Side-chain swaps in a nanobody directed at dynein light chain

The site studied on dynein light chain from Neopterygii posed a problem of mixed chemistry: nonpolar and charged side chains lay close together across helices, strands and loops, and one nanobody surface had to accommodate both. All structures and all judgments of binding came from computation, not measurement.

Target sequence: MAGTGEGKKEEADYKRLHSFPLIRHTDMPEEMRVETMELCVTACEKFATNNESAAKMIKESMDKKFGSSWHVVIGEGFGFEVTHEVKNLLYMFFGGSLAVCVWKCS

Starting nanobody sequence: QVQLVETGGGLVQPGGSLRLSCTASGFISDDDLMYWVRQAPGKGLEWLSEILLGSGSTSYADSVKGRFTISRDNAKNTLYLQMNSLQPDDTAVYFCAKAEPYEKYKYYLFVYWGQGTQVTVSS

In silico complex, binder last:
Amino acid sequence: MAGTGEGKKEEADYKRLHSFPLIRHTDMPEEMRVETMELCVTACEKFATNNESAAKMIKESMDKKFGSSWHVVIGEGFGFEVTHEVKNLLYMFFGGSLAVCVWKCS
Amino acid sequence: QVQLVETGGGLVQPGGSLRLSCTASGFISDDDLMYWVRQAPGKGLEWLSEILLGSGSTSYADSVKGRFTISRDNAKNTLYLQMNSLQPDDTAVYFCAKAEPYEKYKYYLFVYWGQGTQVTVSS
Repeated sequence: MAGTGEGKKEEADYKRLHSFPLIRHTDMPEEMRVETMELCVTACEKFATNNESAAKMIKESMDKKFGSSWHVVIGEGFGFEVTHEVKNLLYMFFGGSLAVCVWKCS
Repeated sequence: QVQLVETGGGLVQPGGSLRLSCTASGFISDDDLMYWVRQAPGKGLEWLSEILLGSGSTSYADSVKGRFTISRDNAKNTLYLQMNSLQPDDTAVYFCAKAEPYEKYKYYLFVYWGQGTQVTVSS
């Protein structure tokens, strides 16, 4: 990011404040955790200004890969309390203040 | 297993100062990233500051820039947040967190959180 430096200077300054995604809580096994986090990052970067589109992408991909039914919330300043299937919850920050919560519940 | 313990919270008058400490037990790497975040009553988590342990590079949220300073001592086991010019809106539970890089510094998959310490700013 810093090495290429051209085209998105204002966005790069913003990203430096929040360099990397940060898992707040998960009970997923490690391999699932990697895949889920990578998907969440990809979706949030692809739809940086449209959380509904990012959430739809995450949900659809998770349903396909790990079976239905997955649920996704993306936003700032929310609390949550959900019932979820064991080993099927991930709660992370992206870009510092943006929270992504992903869980499975039939 | 890494455990984080925050201390230094308390009651302070507006305009006052506090220094929070976060003591880590367990392995700490120069590749690790440490954060301070807070949660005010009825609100979500708010990221405040981060430090890259290897380089010492720091970043701050606009809401606290100029008033708060993240630092650590020589032993690398303790992280500090110096908070100056505190106002009632700074009232929150303050948490410290540590993240370990996965593979290429691109992702942090193993994140550890402290129990939090309460800061109350009241006149």

Residues were numbered sequentially along each chain, not by an antibody scheme. Each round made swaps in the best nanobody so far, the incumbent, which was replaced only when outperformed.

In round 1, tryptophan in place of Ala99, in the binder's CDR3 loop, lowered predicted affinity. The alanine had made no steady target contact, and the variant could not be placed reliably. The indole may have been too bulky, but contacts did not explain the result.

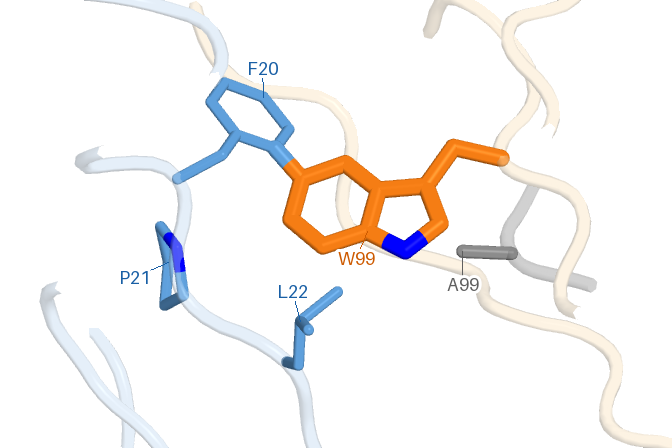
Tryptophan (orange) in place of Ala99 (gray), with target Phe20, Pro21 and Leu22 (blue). These views use one predicted model apiece and draw its polar contacts as dashes; the text goes by what most predictions agree on, which may be fewer bonds.

Round 2 put glutamate in place of Leu109 in CDR3, and the variant underperformed in silico. The leucine had rested against Val34 and Met37 on a target helix, whereas the variant had no dependable pose. A carboxylate probably suited that nonpolar patch poorly.

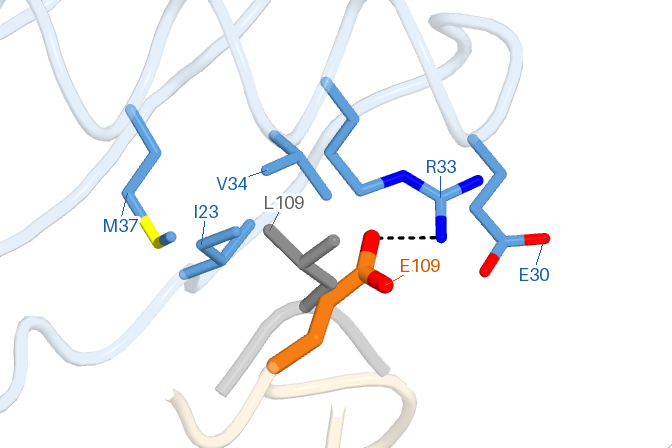
Glutamate in place of Leu109, with target Glu30, Arg33, Val34 and Met37.

With aspartate in place of Tyr107 in CDR3, predicted affinity fell in round 3. The tyrosine had covered target Pro21, Met37 and Glu38; the variant's placement was uncertain. A short acid presumably could not span that surface and may have been repelled by the glutamate.

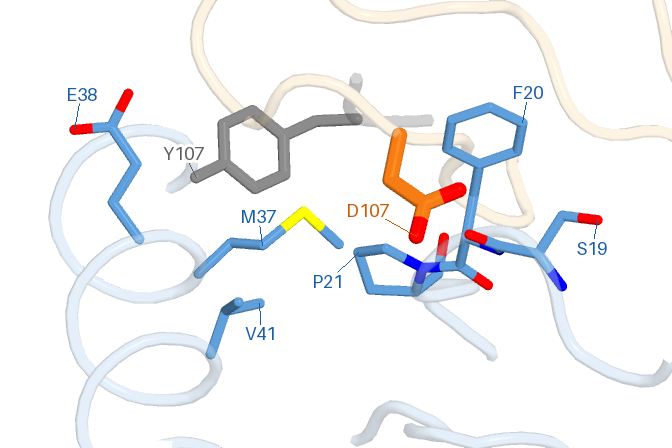
Aspartate in place of Tyr107, laid onto the earlier pose, with target Pro21, Met37 and Glu38.

Round 4 combined phenylalanine in place of Pro101, serine in place of Glu103 and proline in place of Tyr108, all in CDR3, and predicted affinity rose sharply. Positions 101 and 103 lacked steady target contacts before and after. Tyr108 had lain against target Phe20, while the proline only grazed target Pro21, Ile23 and Met37. Binder Tyr105 gained a hydrogen bond to target Glu30 and took over from binder Tyr102 against target Val34, and the binder's Leu109 backbone gained a hydrogen bond to target Arg33. This suggested a reorganized loop, although no single swap could be credited. All three were carried forward.

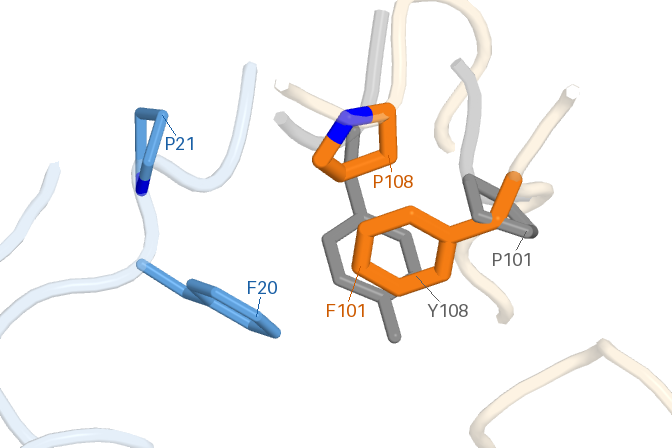
Proline in place of Tyr108 and phenylalanine in place of Pro101, with target Phe20 and Pro21.

Round 5 introduced tyrosine in place of Ser59 in CDR2, with tryptophan in place of Phe110 and leucine in place of Val111 in CDR3; the combination underperformed in silico. Unlike the serine, the tyrosine reached target Asp13, Tyr14, Arg16 and Leu17. The tryptophan leaned on target Glu30, which the phenylalanine had only brushed, and the leucine kept the valine's contacts with target Leu22 and Ile23. Among other changes, framework Trp47 and Trp113 lost target His18 and Leu22, respectively, which may have outweighed the gains.

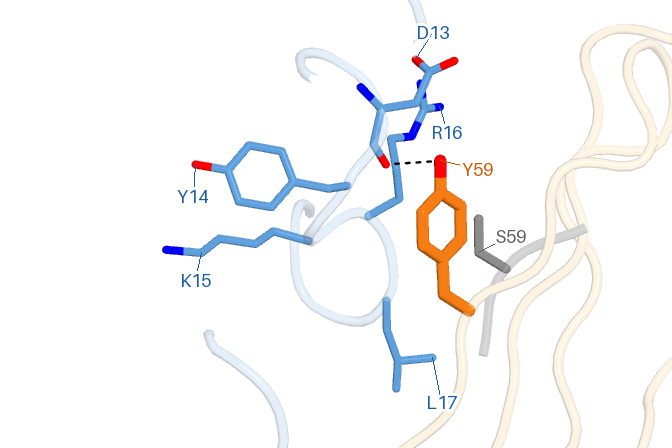
Tyrosine in place of Ser59, with target Asp13, Tyr14, Arg16 and Leu17.

Methionine in place of Tyr105 in CDR3 reduced predicted affinity in round 6. Contact with target Val34 survived, but the packing and hydrogen bond with target Glu30 did not. Ring and hydroxyl were removed together, so either loss could have mattered.

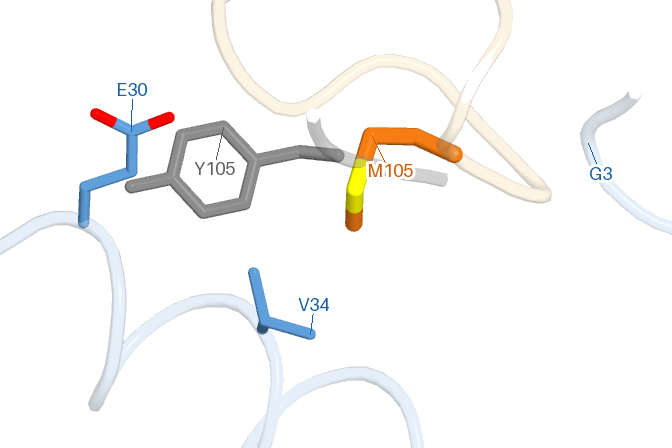
Methionine in place of Tyr105, with target Glu30 and Val34.

Phenylalanine in place of Tyr105 raised predicted affinity in round 7 and was kept. It too gave up target Glu30, but lay against target Val34 and Glu38, suggesting that the ring mattered more than the hydroxyl. Framework Val37 and Trp113 gained contact with target Phe93, and framework Trp47 formed a backbone hydrogen bond with target Gly96, although binder Tyr107 and Leu109 each lost a glutamate contact.

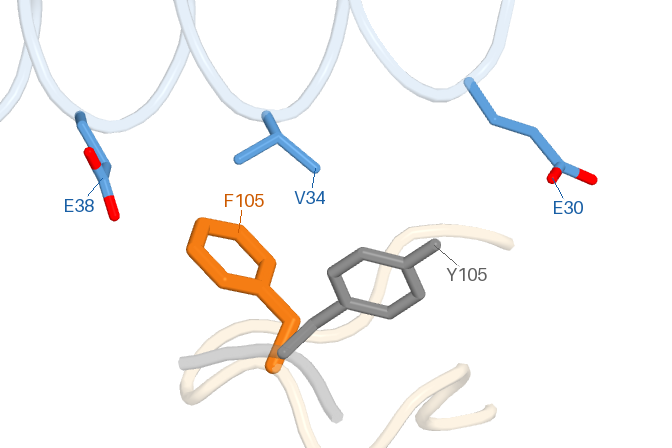
Phenylalanine in place of Tyr105, with target Glu30, Val34 and Glu38.

In round 8, leucine in place of Phe101, phenylalanine in place of Tyr102 and tyrosine in place of Phe105 left predicted affinity about level, and the incumbent stayed. In a shifted pose, position 101 still met target Phe20, position 102 lost target Glu30, and position 105 traded contact with target Glu38 for a hydrogen bond to Glu30. Gains and losses may have cancelled.

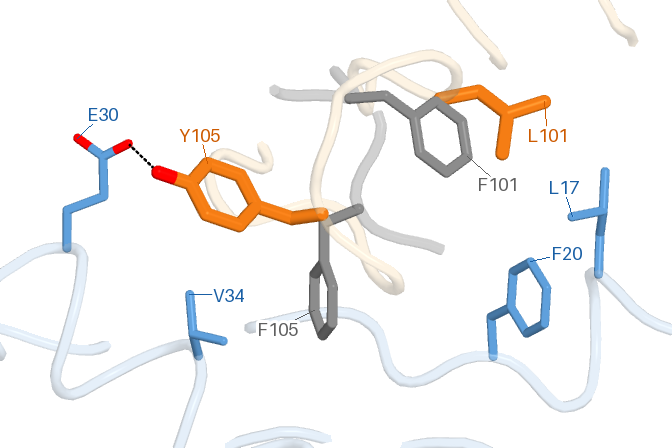
Tyrosine in place of Phe105 and leucine in place of Phe101, with the old binder laid onto the new pose beside target Phe20, Glu30 and Val34.

Round 9 brought glutamine in place of Phe105, threonine in place of Tyr107 and arginine in place of Phe110, and predicted affinity fell steeply. Between them, the rings had covered target Pro21, Glu30, Val34, Met37, Glu38 and Val41; without them, no reliable complex emerged. Lost nonpolar packing was a plausible cause, but the swaps could not be separated.

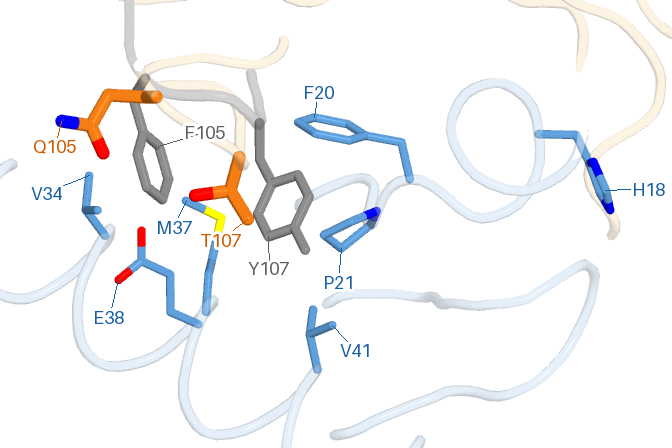
Threonine in place of Tyr107 and glutamine in place of Phe105, with target Pro21, Val34, Met37, Glu38 and Val41.

With asparagine in place of Phe110, the round 10 variant outperformed the incumbent in silico and replaced it. The ring had sat against target Glu30, whereas the amide hydrogen-bonded to target Arg33, probably a better match for this charged spot. The pose shifted, with binder Tyr107 regaining target Glu38 as binder Phe105 left it, and binder Leu109 regaining target Glu30.

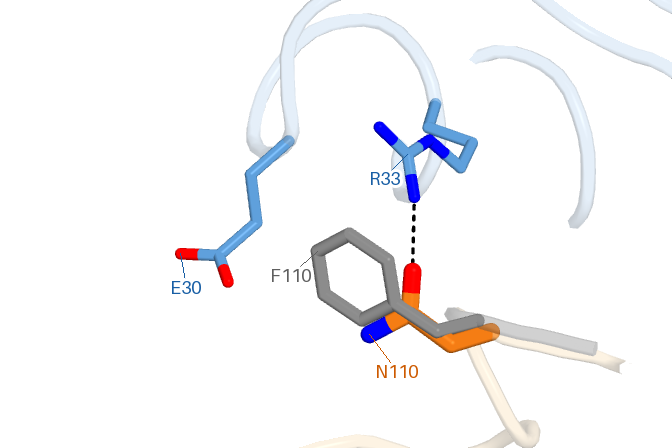
Asparagine in place of Phe110, with target Glu30 and Arg33.

Round 11 set tyrosine in place of Pro108, and predicted affinity declined. Both residues contacted target Phe20. Despite some new contacts nearby, however, binder Phe101, Tyr107 and Asn110 lost their respective interactions with target Phe20, Val41 and Arg33. Proline's restricted backbone may have held these neighbors in position.

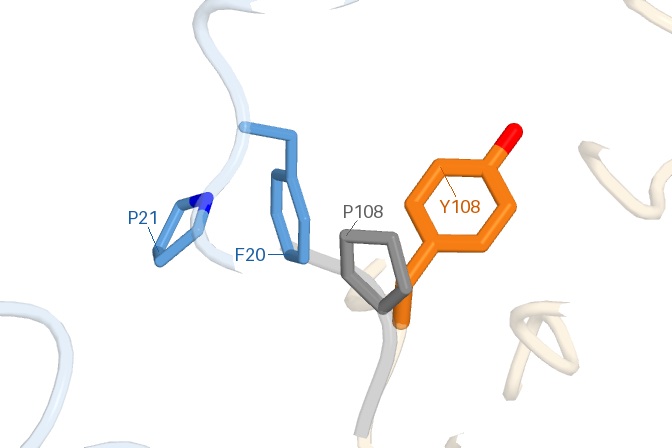
Tyrosine in place of Pro108, with target Phe20 and Pro21.

Aspartate in place of Val111, in round 12, underperformed by a wide margin in silico. It retained contact with target Leu22 and Ile23 and added a hydrogen bond to the latter's backbone. That bond probably could not repay the cost of stripping water from a charge beside nonpolar residues.

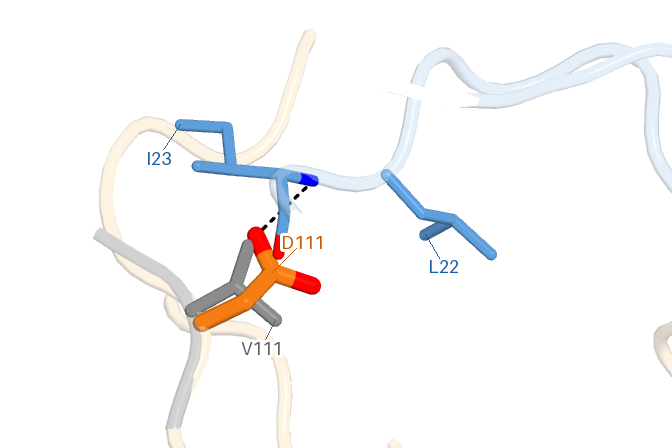
Aspartate in place of Val111, with target Leu22 and Ile23.

In round 13, aspartate in place of Ala99 caused a large fall in predicted affinity. The alanine had lightly touched target Leu22; the aspartate formed a salt bridge with target Arg16. The framework gained contacts, while binder Pro108 lost target Phe20. These changes did not readily explain so large a fall, though the position may have tolerated neither added size nor charge.

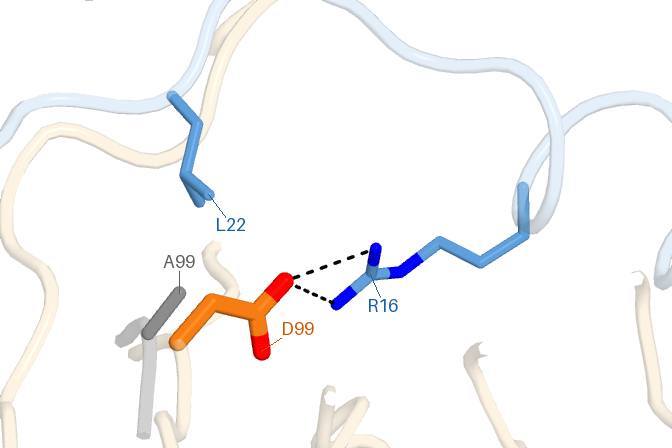
Aspartate in place of Ala99, with target Arg16 and Leu22.

Round 14 tested phenylalanine in place of Lys106 in CDR3, which underperformed in silico. The lysine had lain against target Glu38, whereas the ring only skimmed target Phe20, which binder Pro108 no longer contacted. A positive charge near the glutamate may have helped, although no salt bridge was modelled.

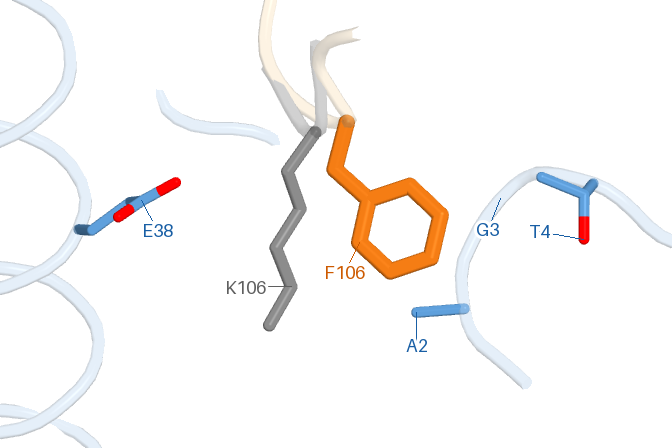
Phenylalanine in place of Lys106, with target Ala2, Gly3, Thr4 and Glu38.

With glycine in place of Leu109, predicted affinity dropped sharply in round 15. The backbone hydrogen bond to target Arg33 persisted, but packing against target Glu30 and Val34 vanished. Together with round 2, this suggested a need for a substantial nonpolar side chain.

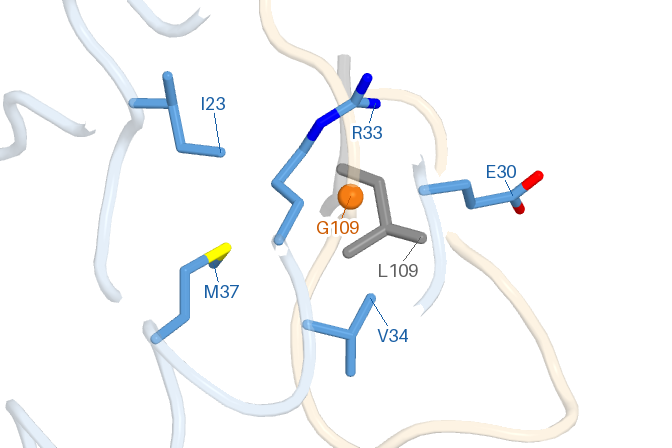
Glycine in place of Leu109, with target Glu30, Arg33 and Val34.

Tryptophan in place of Leu52 in CDR2 made little difference in silico in round 16 and was not kept. The leucine had lacked a steady contact, whereas the indole reached target Phe20, and binder Phe105 regained target Glu38. The extra contact brought no evident benefit.

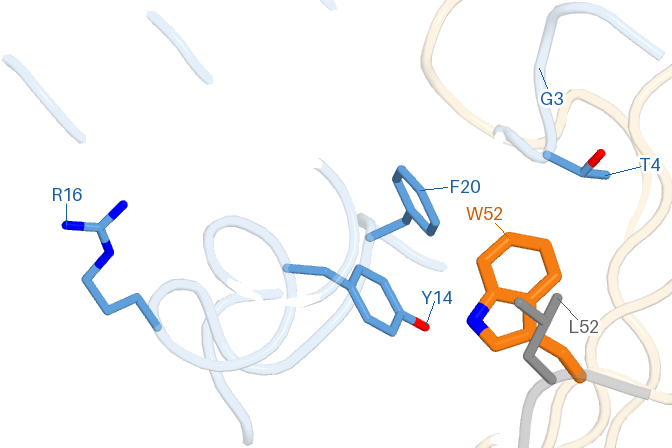
Tryptophan in place of Leu52, with target Tyr14, Arg16 and Phe20.

The best design overall was that of round 10, which far outperformed the start in silico and had a confidently predicted interface. Its changes, all in CDR3, were Phe101, Ser103, Phe105, Pro108 and Asn110.

Final nanobody sequence: QVQLVETGGGLVQPGGSLRLSCTASGFISDDDLMYWVRQAPGKGLEWLSEILLGSGSTSYADSVKGRFTISRDNAKNTLYLQMNSLQPDDTAVYFCAKAEFYSKFKYPLNVYWGQGTQVTVSS

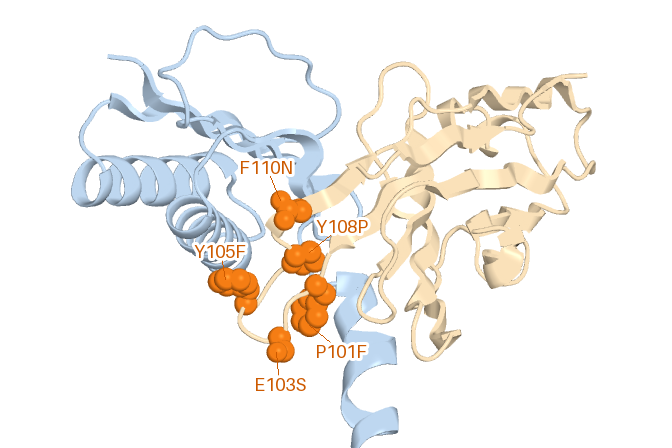
The final complex, with the target pale blue, the binder pale orange and side chains differing from the start as orange spheres.

The predictions favored a binder whose CDR3 covered the target helix from Val34 to Val41 with rings at 105 and 107, preferably phenylalanine at 105, and with leucine at 109. They also favored proline at 108 against target Phe20, valine at 111 against target Leu22 and Ile23, asparagine at 110 to hydrogen-bond with target Arg33, lysine at 106 near target Glu38, and a small alanine at 99. Framework Val37, Leu45, Trp47 and Trp113, never varied, supported the interface around target Arg24, Phe93 and Gly96. The predictions disfavored acids at binder positions 99, 107, 109 and 111, bulk at 99 and loss of the side chain at 109. A new hydrogen bond, salt bridge or packing contact was not in itself enough to raise predicted affinity.